The target was a cell wall/vacuolar inhibitor of fructosidase 1-like protein from Trifolium.

Target sequence: MFRIMKDKAFDTKGKIDTLISDILPRDPFVPKAPLVECNDLYESIIVADVTRAINALQGSPDLKLAESCANDANNKANICELKFKNGDSPLTDDNSDMNDAAKLAAAIVRVSNH

Starting nanobody, numbered sequentially along the chain: QVQLVESGGGLVQAGASLRLSCAASGSVSDDNIKSIGWYRQAPGKQRELVAAIYPRVRFINYADSVKGRFTISRDRAKNMVYLQMNSLKPEDTAVYYCNFNYIYGGSERDSWGQGTQVTVSS

Predicted complex (target, then binder):
Amino acid sequence: MFRIMKDKAFDTKGKIDTLISDILPRDPFVPKAPLVECNDLYESIIVADVTRAINALQGSPDLKLAESCANDANNKANICELKFKNGDSPLTDDNSDMNDAAKLAAAIVRVSNH
Amino acid sequence: QVQLVESGGGLVQAGASLRLSCAASGSVSDDNIKSIGWYRQAPGKQRELVAAIYPRVRFINYADSVKGRFTISRDRAKNMVYLQMNSLKPEDTAVYYCNFNYIYGGSERDSWGQGTQVTVSS
């Protein structure tokens, strides 16, 4: 249910780390500060949303909490995208993929909560 | 190590198009390629980035002055890198250089071609 969200969150975090540590020092095509903010947002997606939702679905599942985690991850990806000027984000596709994964997970949880 | 040969430059009028080619020889795995790019240097100016591909993070960057007009692309099978330059302006006049920045033998390396001249007349 949340595996796609998890995989995308980790992949995006790794991309941000590579941009900050390895690419931008040579080719500073975007400001570092928005990427640092996105790094914090994706760390929070991993810890506060993905991990928390997976734990909420064990045992007696808390489907409302799991849906809330998916919606929160979606919002954080949107906040990350908004840190960049229009057209300047190196993470636009990654944030869009995170949105899609989070919306799918939320939709599956809503159907299951029915 | 990687050796690079640029081609496709020339003299054209403003508004025309050109396609630059960069033939790479030697092999480096994409995991070891930090960037593949086109740079240019006009007389009396510093060399500047035009466009770059970053394979490890699947990203392409363009200088603001060329966004929407230039497209960098890569043919991995032919080991070729291209720069499609549309709507050329006199300000695009420069020597254009292909660059690979990569890890070889644990050390960061840069390979540069000798450049190809692009001249855009008004």

All structures and outcomes described here were computed predictions, and none was measured experimentally.

## Mutant 1: N101R

Relative to the starting design, the predicted binding outcome for N101R in CDR3 was a loss. The binder's Asn101 had rested against target Arg26. Arginine kept that contact and added a hydrogen bond to the backbone of target Asp22, but it placed a positive charge beside Arg26. Repulsion probably contributed, as may the contacts lost by binder Tyr54 and Val57. The starting design remained the current lead.

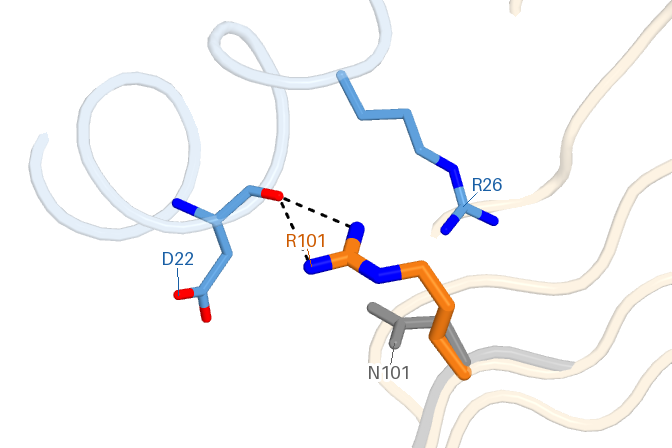
N101R beside target Asp22 and Arg26, with the old binder laid onto the new pose, the old side chain in gray, the new in orange and target residues in blue. Only one of the repeated predictions is pictured each time, with dashes for its possible hydrogen bonds; the text counts only contacts that most of the models share.

## Mutant 2: R58V, I60T and E108Q

Combining R58V and I60T in CDR2 with E108Q in CDR3 gave a binder predicted to be improved. Binder Arg58 had only grazed target Lys15, Ile60 had made no stable contact, and Glu108 had formed a salt bridge with target Arg26. None of their replacements engaged the target consistently.

The pose shifted, however: binder Lys34 gained a hydrogen bond to target Ser21, while binder Leu49 and Tyr54 settled against target Asp27 and Asp22, respectively. Tyr54 left target Phe29, and binder Val57 lost its backbone hydrogen bond to target Lys15 and its contact with Ile23. No single mutation could be credited, and all three were carried forward.

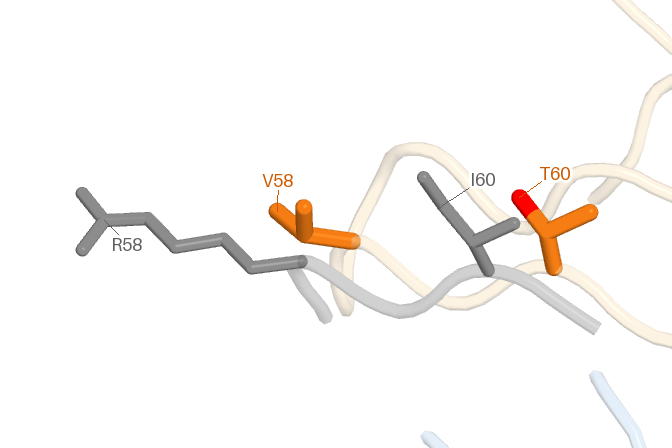
R58V and I60T, with no target residue near enough to be drawn.

## Mutant 3: F59L

The CDR2 mutation F59L was predicted to leave binding essentially unchanged. Binder Phe59 had lain against the nonpolar target residues Ile23, Val30 and Pro90, whereas the smaller leucine only brushed Leu19, Ile23 and Pro90. The contacts did not explain why the looser fit carried no clear cost. The current lead kept phenylalanine.

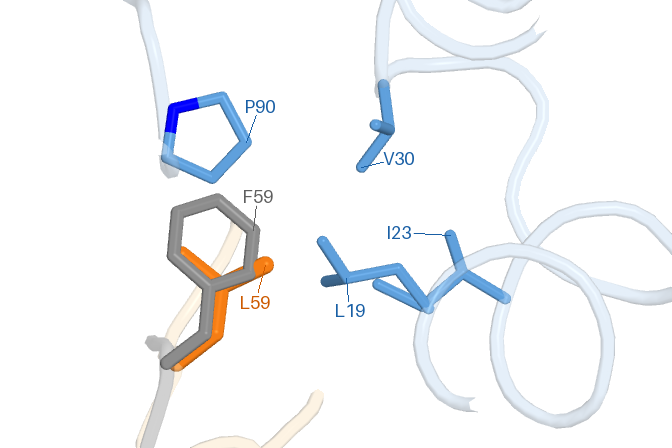
F59L with target Leu19, Ile23, Val30 and Pro90.

## Mutant 4: K34Y

With K34Y in CDR1, the modelled nanobody appeared to bind far less tightly than the current lead. Binder Lys34 had hydrogen-bonded to target Ser21 and lain along Asp22, forming a salt bridge with it. The bulky, neutral tyrosine scarcely reached Asp22 and could not pair with its charge, a likely source of the penalty. Binder Tyr54, Arg56 and Val57 also lost packing, and new backbone hydrogen bonds elsewhere did not compensate.

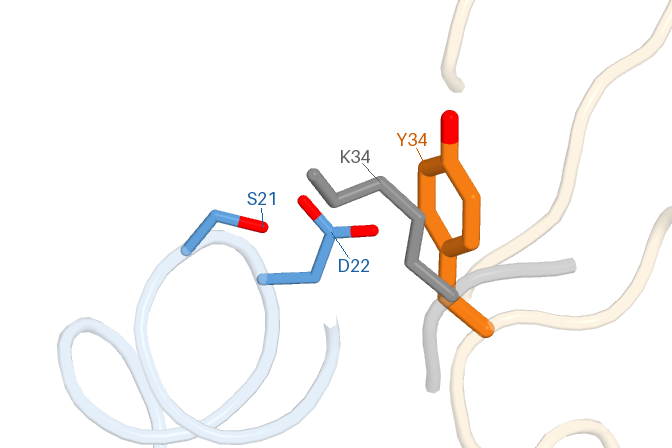
K34Y with target Ser21 and Asp22.

## Mutant 5: K34H

K34H weakened the computed affinity for the target. Histidine, shorter than lysine and mostly uncharged at neutral pH, maintained none of the contacts with target Ser21 and Asp22. Binder Val57 regained its backbone hydrogen bond to target Lys15 and its contact with Ile23, but the packing losses seen with tyrosine recurred. Lysine's reach and charge seemed to matter, and it was retained.

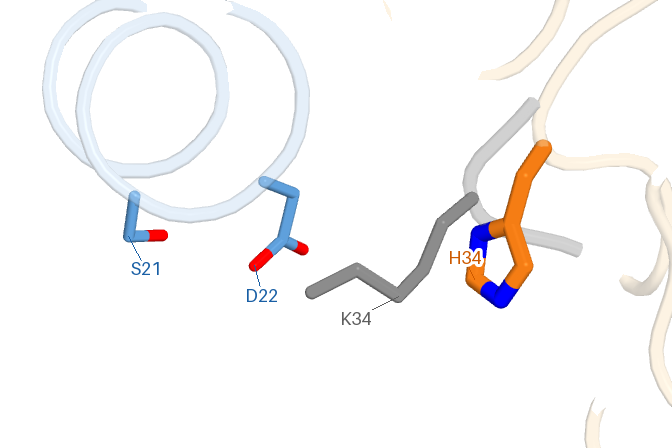
K34H with target Ser21 and Asp22.

## Mutant 6: N101H

Against the current lead, the predicted outcome for N101H was neither a gain nor a loss. Like asparagine, histidine lay against target Arg26, and it added a hydrogen bond to that residue. A bond of this kind may do little more than replace one to water, which could account for the lack of benefit. The mutation was not adopted.

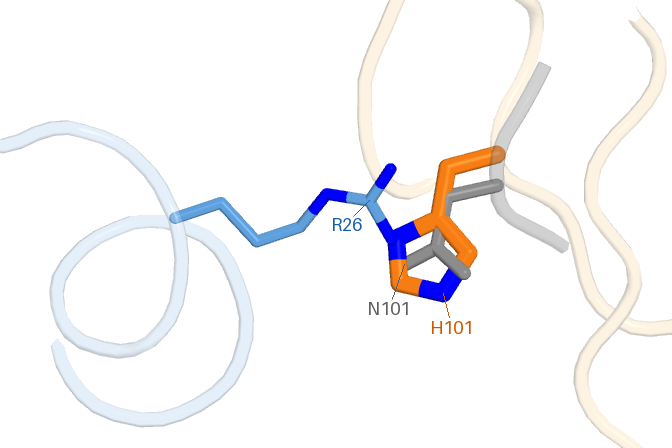
N101H with target Arg26.

## Mutant 7: N61K

The N61K mutant, altered in CDR2, was predicted to be a severely impaired binder. Binder Asn61 had hydrogen-bonded to target Asp27 and sat against Val30. Although lysine might in principle pair with an aspartate, the mutant could not be placed reliably on the target. The site may have required a short, neutral amide, but there were no new contacts against which to check that inference. Asn61 was kept.

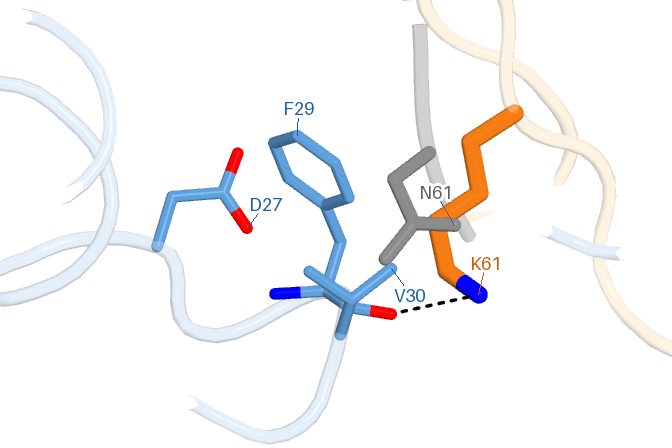
N61K with target Asp27, Phe29 and Val30.

## Mutant 8: K34L

K34L was expected, from the modelling, to weaken binding. Leucine has no polar group to offer target Ser21 or Asp22, and it made no lasting contact. Binder Tyr54, Arg56 and Val57 again lost packing, although Phe59 reached target Leu19. Aromatic, polar and aliphatic replacements had thus all fared worse, suggesting that the current lead relied on the charge of Lys34.

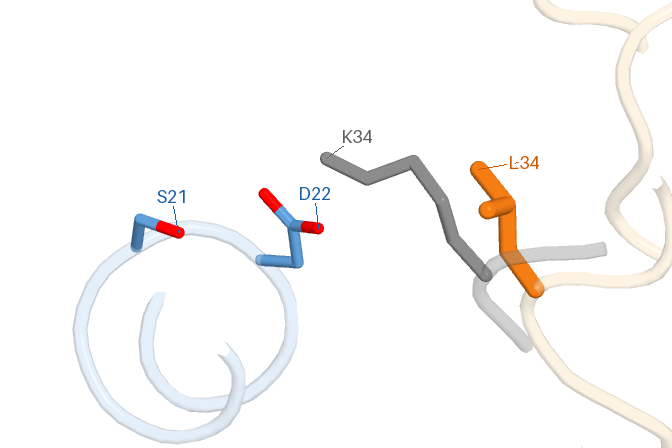
K34L with target Ser21 and Asp22.

## Mutant 9: R56K

With R56K in CDR2, the modelled binder appeared to hold the target about as tightly as before. Binder Arg56 had leaned on target Thr18 and formed a salt bridge with Asp22, while lysine merely skimmed Thr18. Other contacts, including the bond from binder Lys34 to target Ser21, gave way to backbone hydrogen bonds with target Lys15 and Phe29. The Arg56 salt bridge therefore seemed dispensable, although the current lead stayed as it was.

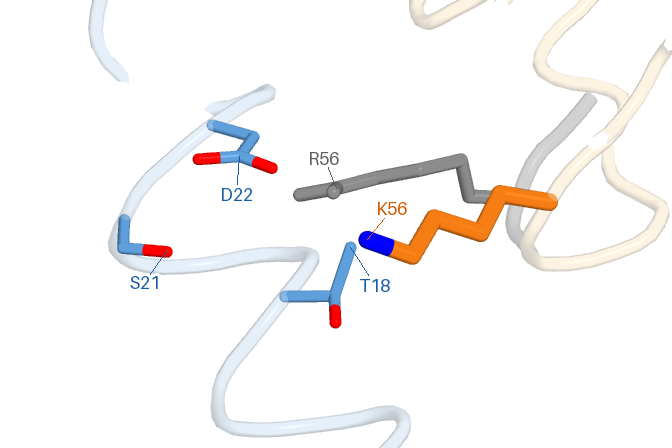
R56K with target Thr18, Ser21 and Asp22.

## Mutant 10: K34V, Y54V and R56Q

Together, K34V, Y54V and R56Q sharply weakened predicted affinity. They removed the positive charges that had paired with target Asp22, along with the CDR2 tyrosine that had covered target Asp22, Ile23 and Asp27 and hydrogen-bonded to the last. No dependable pose emerged. Losing binder Lys34 probably contributed, given the earlier single mutants, but the effects could not be separated, and the set was discarded.

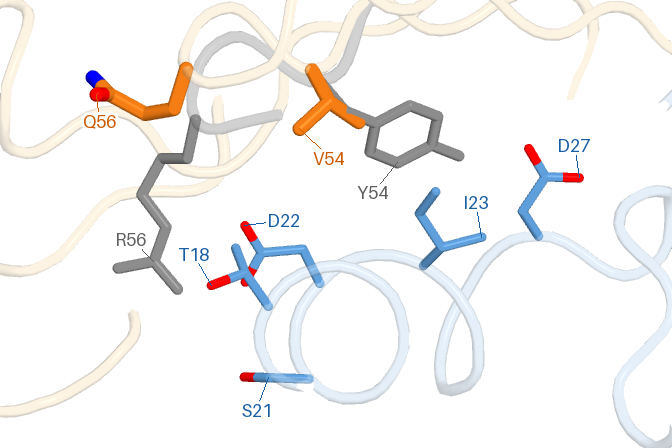
Y54V and R56Q, laid onto the earlier design's pose, with target Thr18, Ser21, Asp22, Ile23 and Asp27.

## Mutant 11: R56Q, V57I and D110P

The computed outcome for R56Q, V57I and D110P was a large loss relative to the current lead. Binder Val57 had fitted against Lys15, Thr18 and Leu19 on a target helix, and Asp110 in CDR3 had formed a salt bridge with target Arg26. The mutations removed charged partners for target Asp22 and Arg26, added bulk beside the helix and constrained the CDR3 backbone. With no credible pose, the cause remained unresolved, and none was kept.

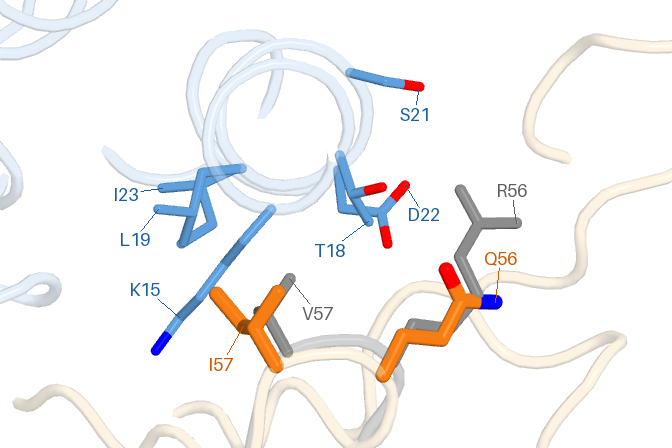
V57I and R56Q, laid onto the earlier design's pose, with target Lys15, Thr18, Leu19, Ser21, Asp22 and Ile23.

## Mutant 12: R56P

R56P yielded a binder predicted to be improved, and it became the current lead. Proline gave up arginine's contacts with target Thr18 and Asp22 and made no stable ones of its own. Binder Lys34 and Tyr54 also lost contacts around target Ser21 and Asp22, while binder Val57 recovered its backbone hydrogen bond to target Lys15 and its packing against Ile23. Those gains had also accompanied the unfavorable K34H, so contacts alone did not explain the result. Proline may have stiffened CDR2 in a suitable conformation.

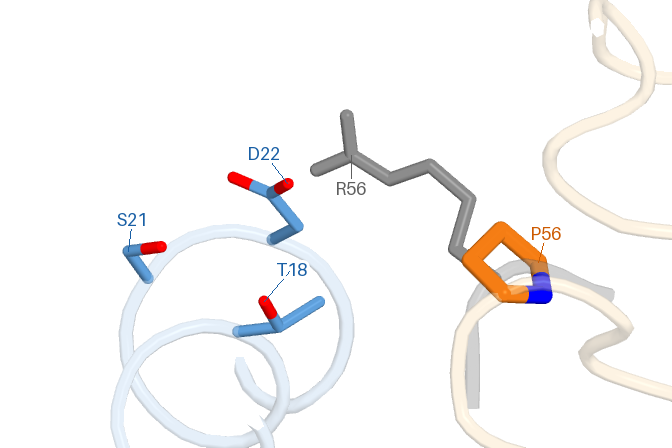
R56P with target Thr18, Ser21 and Asp22.

## Mutant 13: F59W

F59W was predicted to strengthen binding. In the current lead, binder Phe59 had contacted target Leu19, Val30 and Pro90. Tryptophan preserved these contacts and extended to Pro31, its larger ring probably covering this nonpolar patch more fully. Binder Val57 also gained contact with target Leu19, and framework Lys67 formed a salt bridge with target Asp88. The mutation was carried forward.

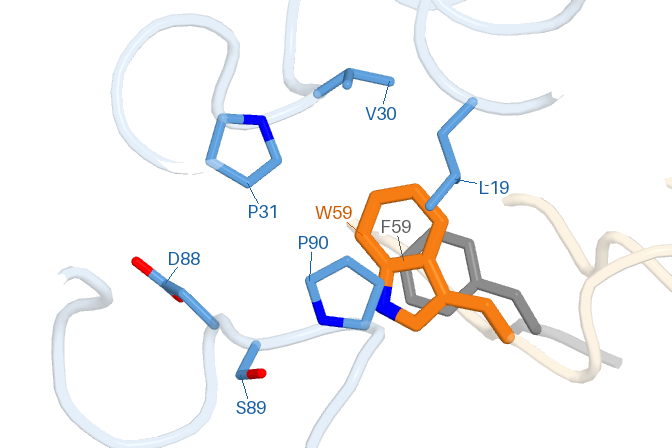
F59W with target Leu19, Val30, Pro31, Asp88, Ser89 and Pro90.

## Mutant 14: Q108E

With the reversion Q108E, the modelled nanobody appeared to bind about as tightly as the current lead. Binder Gln108 had made no persistent contact, and glutamate restored the original salt bridge with target Arg26. Because binder Asp110 already paired with that arginine, another acidic partner may have added little. Glutamine stayed.

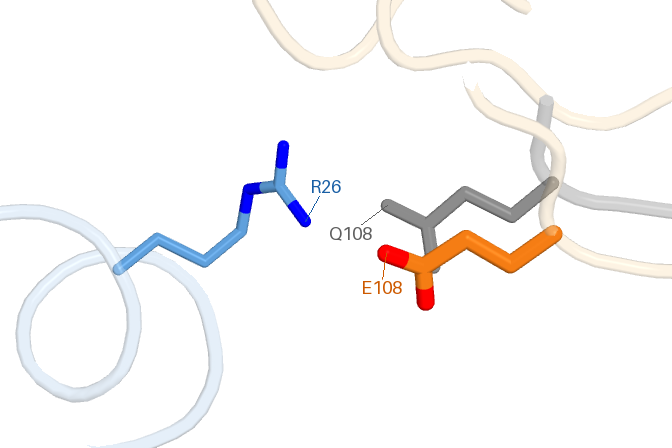
Q108E with target Arg26.

## Mutant 15: Y54V, V57Y and V58I

The CDR2 mutations Y54V, V57Y and V58I greatly reduced computed affinity and left no trustworthy pose. Valine could not reproduce the hydrogen bond from binder Tyr54 to target Asp27, and tyrosine may have been too large for the place Val57 occupied among target Lys15, Thr18, Leu19 and Ile23. Binder Val58 had been only marginally in contact with Lys15. No mutation was isolated as the cause, and all were dropped.

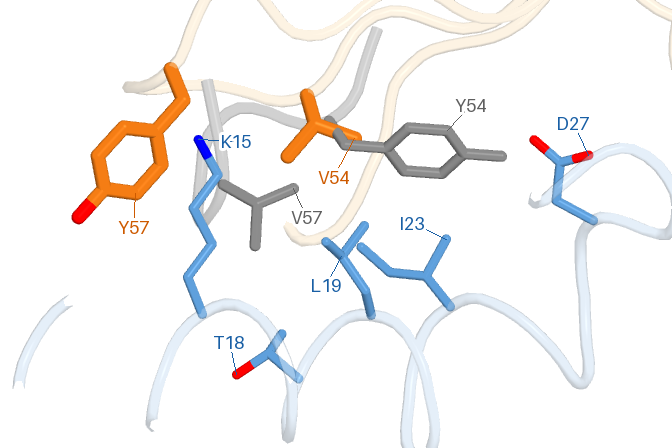
V57Y and Y54V, laid onto the earlier design's pose, with target Lys15, Thr18, Leu19, Ile23 and Asp27.

## Mutant 16: N101D

Compared with the current lead, N101D produced a predicted loss in binding. Aspartate kept asparagine's packing against target Arg26 and added a salt bridge, so the contacts did not account for the decline. Stripping water from a carboxylate, or placing it near binder Asp110, may have cost more than the pairing returned. Asn101 was retained.

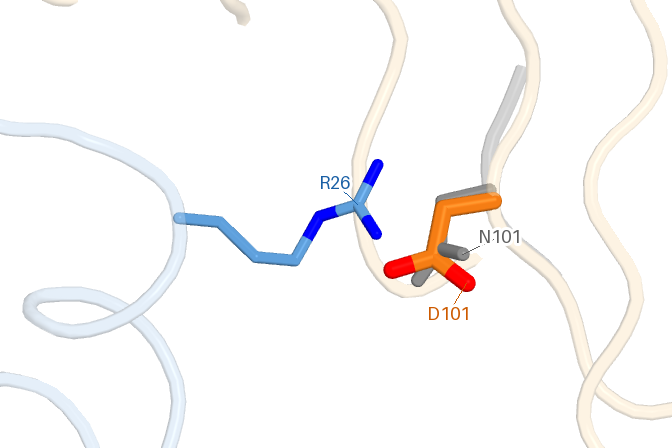
N101D with target Arg26.

## The resulting design

The best design was mutant 13, which carried R56P, R58V, F59W, I60T and E108Q. It had a confidently modelled interface and was predicted to bind far better than the starting nanobody.

Final sequence: QVQLVESGGGLVQAGASLRLSCAASGSVSDDNIKSIGWYRQAPGKQRELVAAIYPPVVWTNYADSVKGRFTISRDRAKNMVYLQMNSLKPEDTAVYYCNFNYIYGGSQRDSWGQGTQVTVSS

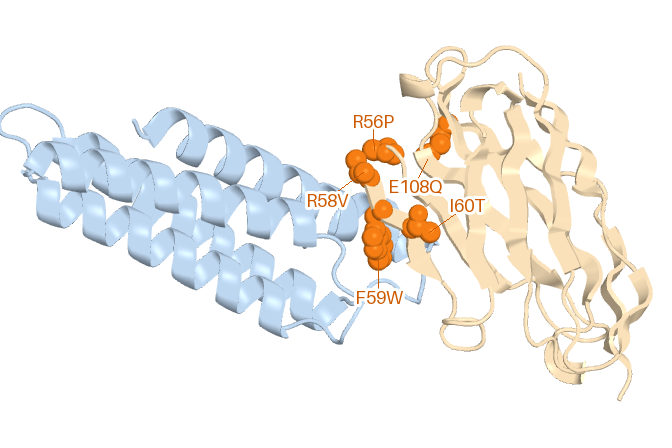
The whole final complex, with the target in pale blue, the binder in pale orange and side chains that differ from the start as orange spheres.

The predictions favored an interface carried mainly by CDR2. This meant an aromatic hydrogen-bond donor, Tyr54, against target Ile23 and Asp27; a compact Val57 against the target helix; a large aromatic Trp59 over target Leu19, Val30, Pro31 and Pro90; and a short amide, Asn61, bonded to target Asp27 and the Phe29 backbone. Proline was preferred at binder position 56 despite lacking a stable contact. In CDR3, acidic Asp110 and a neutral polar residue at 101 suited target Arg26. The framework added support, with Leu49 against target Asp27, Ala63 and Asp64 against target Phe29, and Lys67 paired with target Asp88.

The predictions disfavored either charge at binder position 101, lysine at 61, and the combinations that replaced Tyr54, Val57 or Asp110. They also favored keeping binder Lys34, although it was tested only before R56P and was not among the final contacts. Extra hydrogen bonds or salt bridges to target Arg26 brought no predicted benefit, whereas broader aromatic coverage of the target's nonpolar patch was favored.